# Remodelling a nanobody against an antibiotic biosynthesis monooxygenase

The starting design was a 118-residue nanobody set against an antibiotic biosynthesis monooxygenase from Gammaproteobacteria. All structures and changes in binding described here are computational predictions, not experimental observations.

Target: MASFFSGAFTLYAVILRTTVGDLNEEYSEALKRMKTLAFEQYKCLEFYSMMDGSRRIAISYWKNEDDILQWKNNTEHRQIQEKAKNSWYTSYNIQIVDIKREYSYTLPNKQS

Starting nanobody: QVQLQESGGGLVQPGGSLRLSCIASGRTDSINAMGWFRQVPGKERTFVSGILWGGGATYYVNSVKGRFTISRDRAKNTVYLQMNSLKPEDTAVYYCAAGEGLRRLDYWGQGTQVTVSS

In silico complex, binder last:
């Protein structure tokens, strides 16, 4: 994978860790909408989420903190987060992280 | 499945201009970003420029700022790279890439050669 950020700008991540209760289709739709907002309106660079039992990790990547703030202040995002805190999460933790270094490796593709 | 087809490369003198195009086809509904990378033989591909599909925000590596302009035509699923004031250091194979975000570009074109020679 080619280096996108080699010397060009700062990189931030938002790490959300949650424990969730009973989930439903409404929860799945809300997560999809949150991701869509981040990419289409708020300049998100990458988004990961994974679930293991009742635990979920979501990580989003951003060029600067102002972009994160604009995404967090979106009215629909705030409404979804309030619903989540009242209906879906039994606990949550949010970290805003300034990434100082990054290393990566991709196995070479075999094409022939 | 997304296919990317680059065009517009060629031979040009220093100070000259070229315009690269990249057309995306197939299942493009999950594409939120497109961009350009370049590769010199013996080195890994490096970022040149990127554009966010929905909002149109653009990004450039410092060495091309002011000389290169990325743009998109959403109706044609096409991204462009206008390359002005070309230097010999810009000589490379240029690859179009697309994906979910600028840090997750899963689809790549075959590359188009740009040669800047006096």
């Amino acid at each position: 994978m080619a280096s996108f950020f080699s010397g060009a700008f700062t990189l931030y991540a938002v790490i959300l860790r949650t424990t969730v209760g009973d989930l439903n289709e409404e929860y799945s739709e809300a997560l999809k909408r949150m991701k869509t907002l981040a990419f289409e309106q708020y300049k998100c660079l990458e988004f990961y989420s994974m679930m293991d039992g009742s635990r979920r990790i979501a990580i989003s990547y951003w060029k600067n903190e102002d972009d994160i703030l604009q995404w967090k202040n979106n009215t629909e995002h705030r409404q979804i987060q309030e619903k989540a805190k009242n209906s879906w999460y039994t606990s949550y933790n949010i970290q805003i992280v300034d990434i100082k270094r990054e290393y990566s490796y991709t196995l070479p593709n075999k094409q022939s | 499945q997304v296919q990317l087809q680059e065009s517009g490369g060629g031979l040009v003198q220093p100070g000259g201009s070229l315009r690269l195009s990249c057309i995306a086809s197939g299942r493009t509904d999950s594409i939120n970003a497109m961009g350009w990378f370049r590769q010199v033989p013996g080195k890994e591909r490096t970022f040149v420029s990127g554009i966010l599909w929905g909002g149109g925000a653009t990004y450039y590596v410092n060495s091309v700022k002011g000389r290169f302009t990325i743009s998109r035509d959403r109706a044609k699923n096409t991204v462009y790279l206008q390359m002005n004031s070309l230097k010999p250091e810009d000589t490379a194979v240029y690859y179009c890439a697309a994906g979910e975000g600028l840090r997750r570009l899963d689809y790549w074109g075959q590359g188009t050669q740009v040669t800047v020679s006096s």

Numbering runs sequentially along each chain, without an antibody scheme. The binder's CDR3 lay along the target strand carrying L45 and E46. There, L102 and R103 made backbone hydrogen bonds with target L45, and R103 also packed against target L11 and Y61 and formed salt bridges with target E46 and E102. Binder E100 paired with target K35 and, like N32 in CDR1, rested on target F39.

In CDR2, L52 and A57 lay against target K43, and Y59 against K63. The framework residues F37 and F47 met the target's N-terminal A2 and F4, respectively.

## Step 1: A33V

A33V was predicted to weaken binding. This CDR1 alanine had no steady contact with the target, and the valine variant could not be placed with confidence, so the contacts offered no explanation. The starting sequence remained the working design.

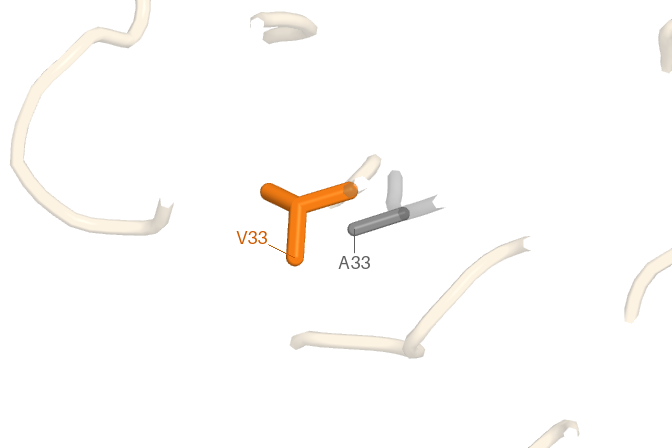
A33V, with no target residue near enough to draw; close-ups show old side chains in gray, new ones in orange and target residues in blue. These views use one predicted model apiece and draw its polar contacts as dashes; the text counts only contacts that most of the models share.

## Step 2: L52F+E100Q+R103Q

With L52F+E100Q+R103Q, the model predicted much weaker binding and gave no reliable pose. The glutamines removed the charges that had paired E100 with target K35 and R103 with target E46 and E102, while phenylalanine enlarged the side chain lying against target K43. Any of these could have contributed.

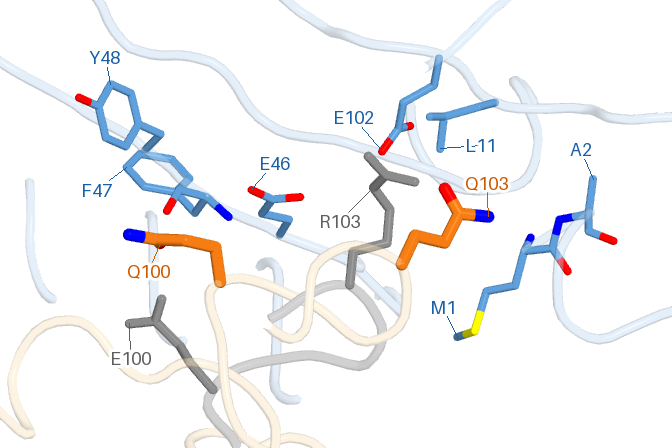
R103Q and E100Q, with target residues including L11, E46 and E102.

## Step 3: G101F+R103N+R104H

G101F+R103N+R104H, all in CDR3, was predicted to weaken binding sharply. G101 and R104 had only grazed the target, whereas R103 was deeply engaged, and asparagine has neither its reach nor its charge. That made R103N a plausible culprit, although the replacements came together and the variant's placement was uncertain.

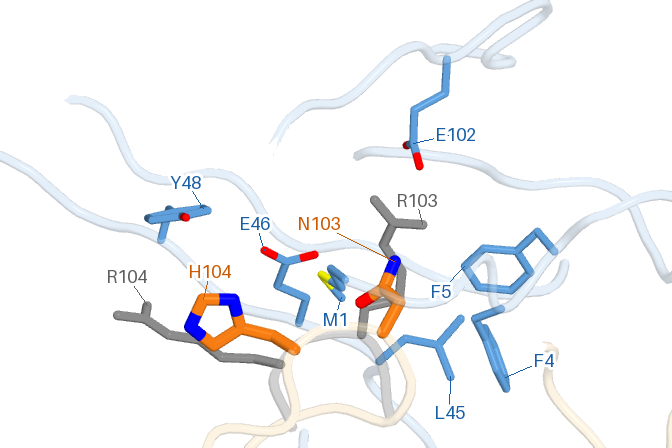
R103N and R104H, laid onto the earlier pose beside target L45, E46, Y48 and E102.

## Step 4: G55Q

G55Q, in CDR2, was predicted to strengthen binding greatly. The glycine had merely brushed target E40. Glutamine packed along target Q41, Y42 and K43, and its backbone hydrogen-bonded to the backbones of F39 and E40, at the end of a target helix. A long, neutral side chain apparently helped seat the loop there.

Elsewhere, framework R74 gained a salt bridge with target E40 and R104 settled against target E46, while binder E100 let go of K35 and F39. This variant became the working design.

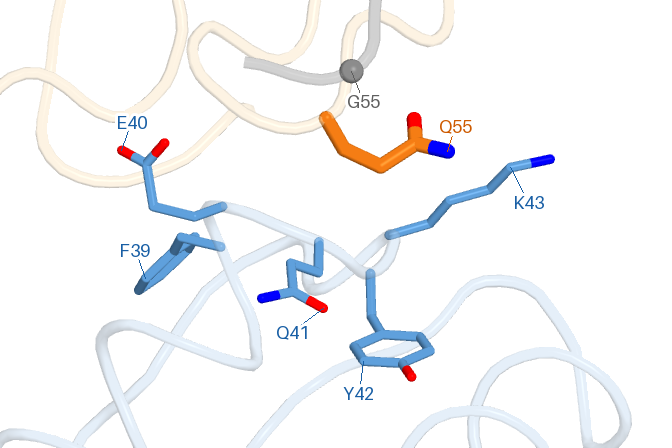
G55Q beside the target stretch from F39 to K43.

## Step 5: Y59F+G101K+D106E

A large loss of predicted binding followed Y59F+G101K+D106E. Y59, which now packed on target F5, lost its hydroxyl, and a long, charged side chain replaced the glycine near target F39 and L45. D106 had made no lasting contact. With no dependable pose, the cause stayed unresolved.

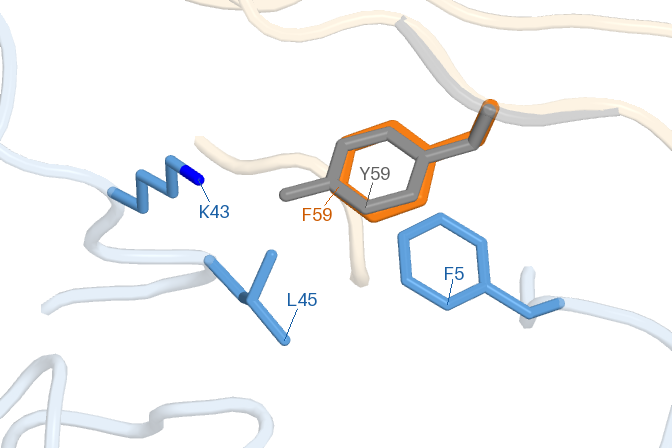
Y59F, laid onto the earlier pose near target F5, K43 and L45.

## Step 6: A33V

Tried in the design carrying Q55, A33V was predicted to weaken binding. The valine just reached target L45, and binder L52 and Y59 now packed on that residue, with Y59 also meeting target F9. R103, however, lost both its packing and its backbone hydrogen bond with L45. The rearrangement seemed to cost CDR3 more than CDR2 gained.

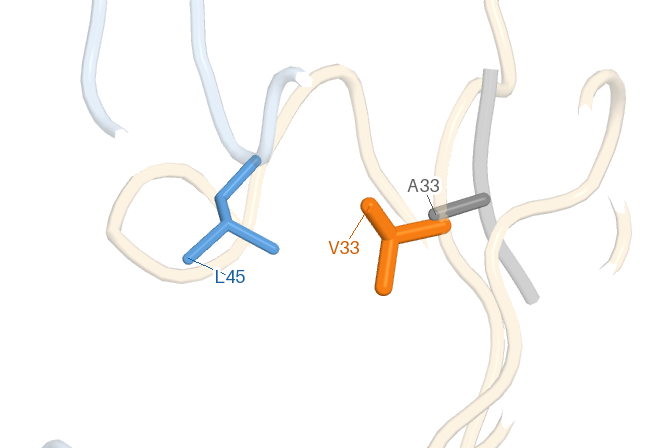
A33V next to target L45.

## Step 7: G54A+G101E+R103L

G54A+G101E+R103L left predicted binding far weaker. Leucine kept the backbone bond to target L45 and packed well among F5, L11 and Y61, but could not preserve the arginine's salt bridges. E101 hydrogen-bonded to the backbone of target F47, yet brought a negative charge close to target E46. Together, these changes probably suited the acidic patch poorly.

A54 made no steady contact, and neighbouring Q55 lost its bond to target F39 and its packing on Q41, so CDR2 may have shared the blame.

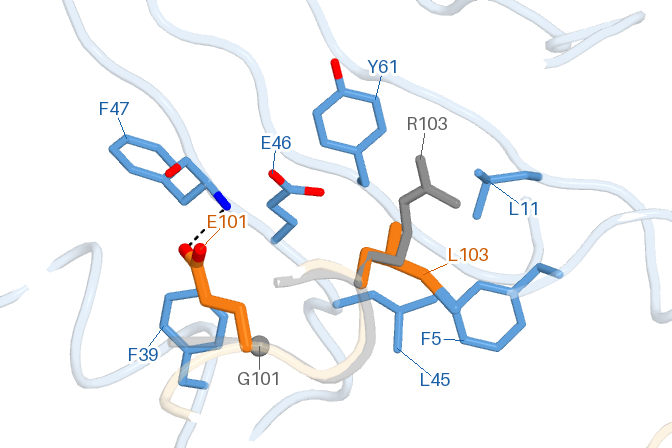
R103L and G101E among target residues including L11, F39, L45, E46 and F47.

## Step 8: Q55D

Q55D was predicted to weaken binding severely. Aspartate formed a salt bridge with target K43, but the glutamine's packing and backbone bonds disappeared. The pose shifted, restoring binder E100's contacts with K35 and F39 and parting R74 from target E40. A short, charged side chain appeared a poor substitute for one that lay along the surface.

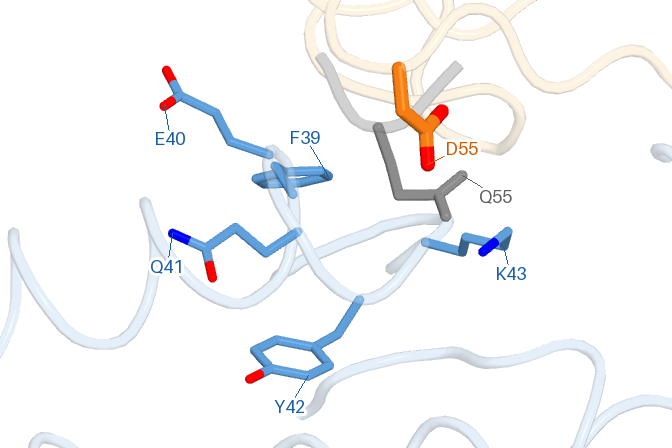
Q55D with target F39, E40, Q41, Y42 and K43.

## Step 9: N32F+R103L+D106I

For N32F+R103L+D106I, the prediction was much weaker binding. In a shifted pose, F32 spread across target F39, L45 and E46, binder A33 and F37 gained packing on target F4, and I106 skimmed the N-terminus. But L103 had no steady contact, L102 lost its backbone bond to target L45, and R104 left E46. The added hydrophobic contact apparently could not make up for unseating CDR3.

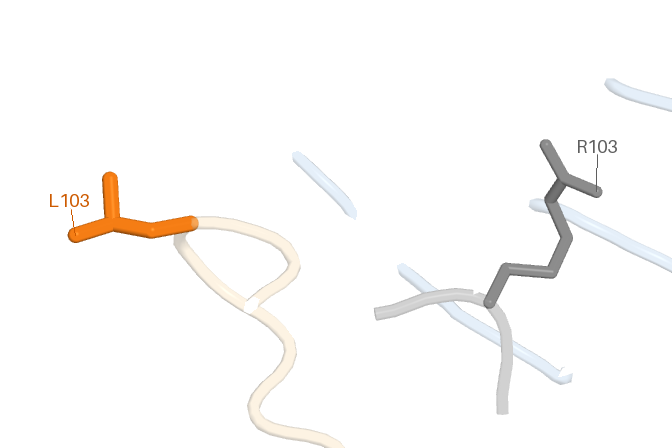
R103L, with the old binder laid onto the new pose and no target residue near enough to draw.

## Step 10: Q55L

Q55L weakened predicted binding. Leucine still packed on target Q41, Y42 and K43, but the backbone bonds to F39 and E40 were lost, along with R74's salt bridge and R104's contact with target E46. Binder E100 again paired with K35. Since leucine has the same backbone groups as glutamine, the side chain probably mattered partly through how it positioned the loop.

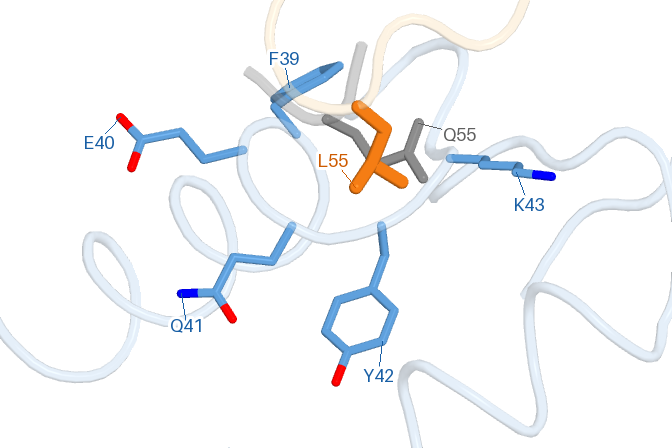
Q55L against target residues F39 through K43.

## Step 11: I51V

I51V left predicted binding essentially unchanged. Neither side chain at this CDR2 position made steady contact with the target, consistent with a conservative replacement having little effect, although R103 picked up packing on target Y61. The working design kept I51.

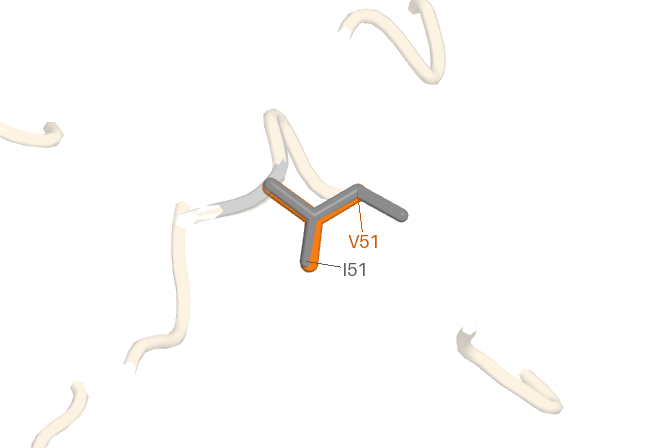
I51V, with no target residue close enough to show.

## Step 12: L105I

The model predicted that L105I would weaken binding. The CDR3 leucine had no steady target contact, whereas isoleucine packed on target F4, and R103 gained contact with target Y61. These apparent gains did not explain the result.

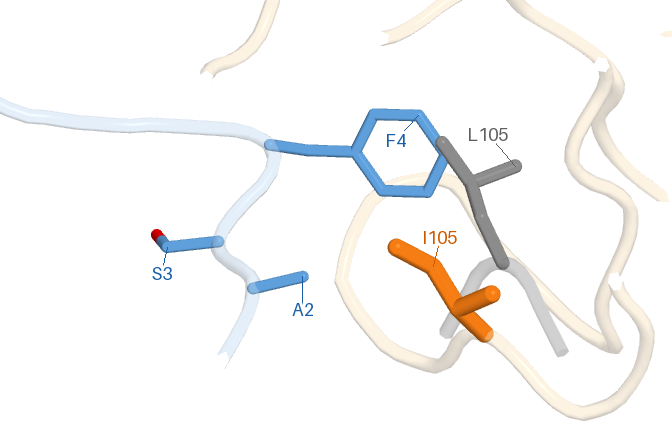
L105I near target A2, S3 and F4.

## Step 13: Q55N+G101F+D106V

Q55N+G101F+D106V was predicted to weaken binding substantially, and no trustworthy pose emerged. Asparagine kept the amide at position 55 but shortened its reach toward target Q41, Y42 and K43. With a bulky ring also replacing G101 and a charge removed at 106, the loss could not be assigned to that shortening alone.

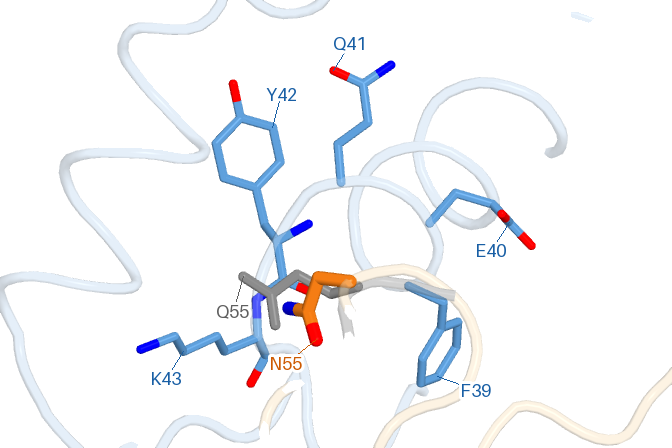
Q55N, laid onto the earlier pose alongside target F39 to K43.

## Step 14: A33V+L102Y+Y107A

A33V+L102Y+Y107A was predicted to strengthen binding. Binder L102 had packed only on target L45. Tyrosine extended across target F4, F5, L11, L45, E46 and Y61, kept the backbone bond to L45 and added another to F4. It also hydrogen-bonded to target E46 through its backbone, and to target E102. An aromatic ring with a polar tip seemed well matched to this hydrophobic patch edged with acids.

R103 gave up L11 and L45 but kept its salt bridge with target E102. V33 packed on target F4, framework F37 gained contact from A2 to F4, and position 107 stayed off the target. The contacts pointed to Y102, and A33V alone had lowered predicted binding, but the tyrosine was never tested separately. All three replacements entered the working design.

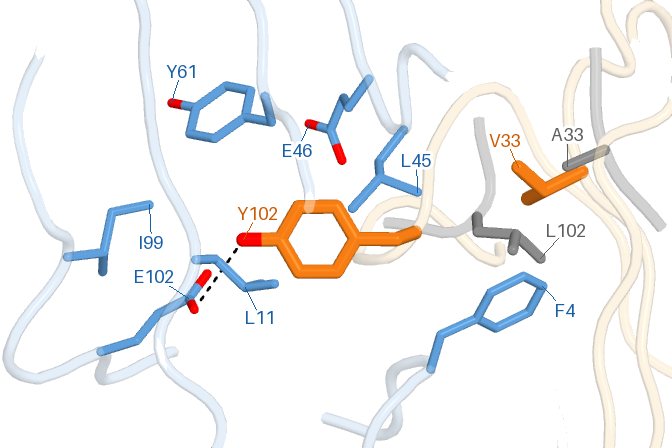
L102Y and A33V with target residues including F4, L11, L45, E46, Y61 and E102.

## Step 15: L105N

With L105N, binding was predicted to weaken. In the new working design, L105 packed on target S3 and F4. Asparagine retained F4 and hydrogen-bonded to the backbone of target A2, but Y102 lost its packing on F4 and R104 lost target E46. Since isoleucine had also fared worse here, leucine's shape may have mattered as well as its hydrophobicity.

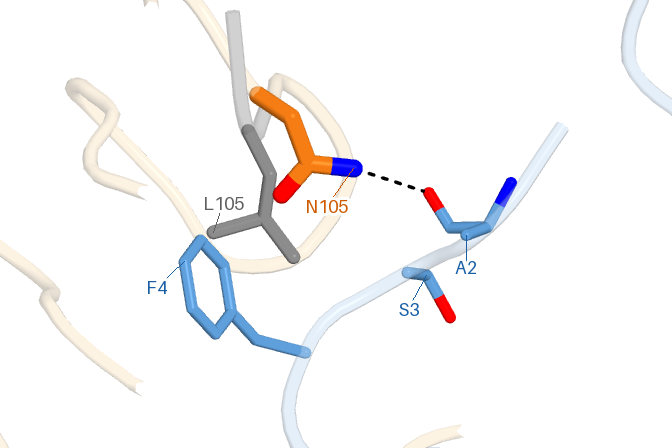
L105N beside target A2, S3 and F4.

## Step 16: L52F+G101P+L105R

L52F+G101P+L105R brought a steep drop in predicted binding, and the variant had no reliable placement. It enlarged the residue against target K43, stiffened the backbone just before binder Y102, and put a charge where leucine had packed on target F4. Each was a plausible liability, but none was isolated.

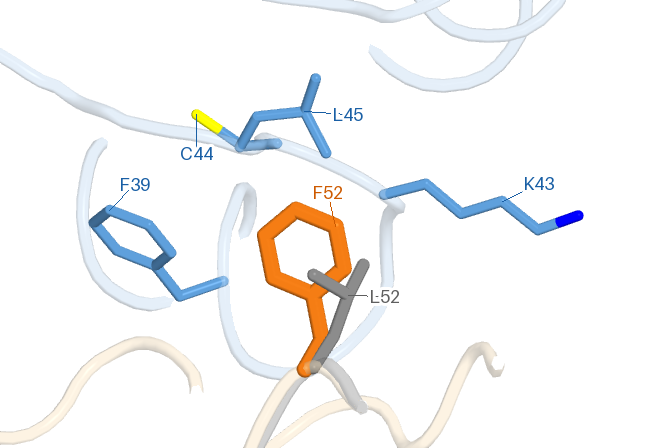
L52F, laid onto the earlier pose near target F39, K43, C44 and L45.

## Step 17: Y59R

Y59R was predicted to weaken binding greatly. The tyrosine had packed against target F5 and K63, and the arginine variant yielded no convincing pose. Losing the aromatic ring, or bringing a positive charge near target K43 and K63, could have been responsible.

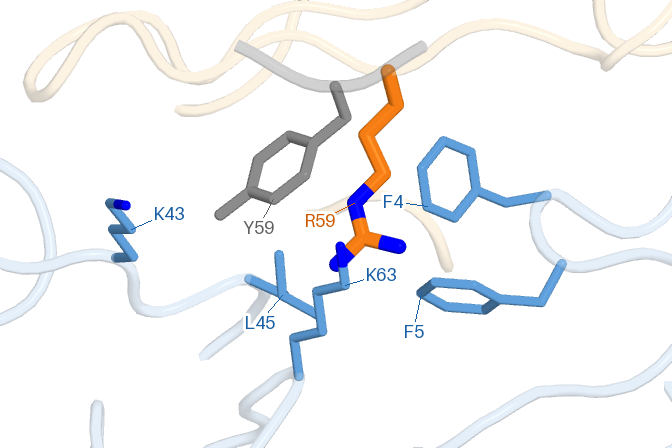
Y59R with target F4, F5, K43, L45 and K63.

## What the target wants from a binder

The best design carried A33V+G55Q+L102Y+Y107A. Its interface was modelled with confidence, and it was predicted to bind far more strongly than the starting nanobody.

Final nanobody: QVQLQESGGGLVQPGGSLRLSCIASGRTDSINVMGWFRQVPGKERTFVSGILWGQGATYYVNSVKGRFTISRDRAKNTVYLQMNSLKPEDTAVYYCAAGEGYRRLDAWGQGTQVTVSS

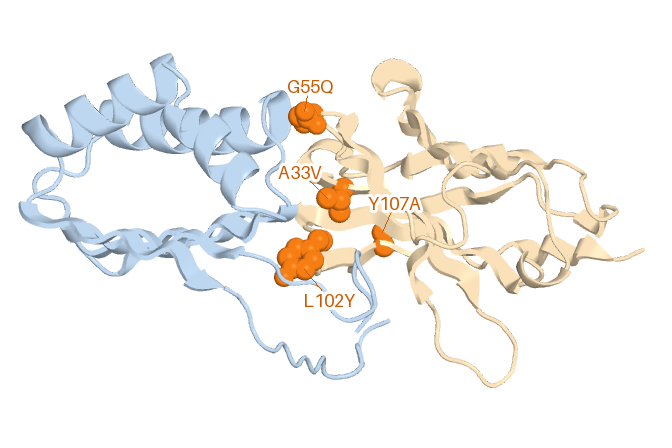
The final complex, with the target in pale blue, the binder in pale orange and side chains that differ from the start as orange spheres.

The predictions favored glutamine at binder position 55, lying along target Q41 to K43 with its backbone bonded to F39, and accompanied by R74 pairing with target E40. Glycine, leucine and aspartate all did less well. In CDR3, the favored combination placed tyrosine at 102, packed among target F5, L11, L45 and Y61 and bonded to the strand's backbone, with R103 supplying positive charge near target E46 and E102. Around target F4 and F5, the preferred design offered hydrophobic and aromatic side chains: V33, F37, F47, Y59 and L105.

The predictions argued against arginine at 59, isoleucine or asparagine at 105, and valine at 33 on its own. Every variant that replaced G101 or R103 also fared much worse, though always with other replacements present. New packing or a new salt bridge was generally not worth having when it cost the backbone hydrogen bonds holding CDR2 and CDR3 to the target.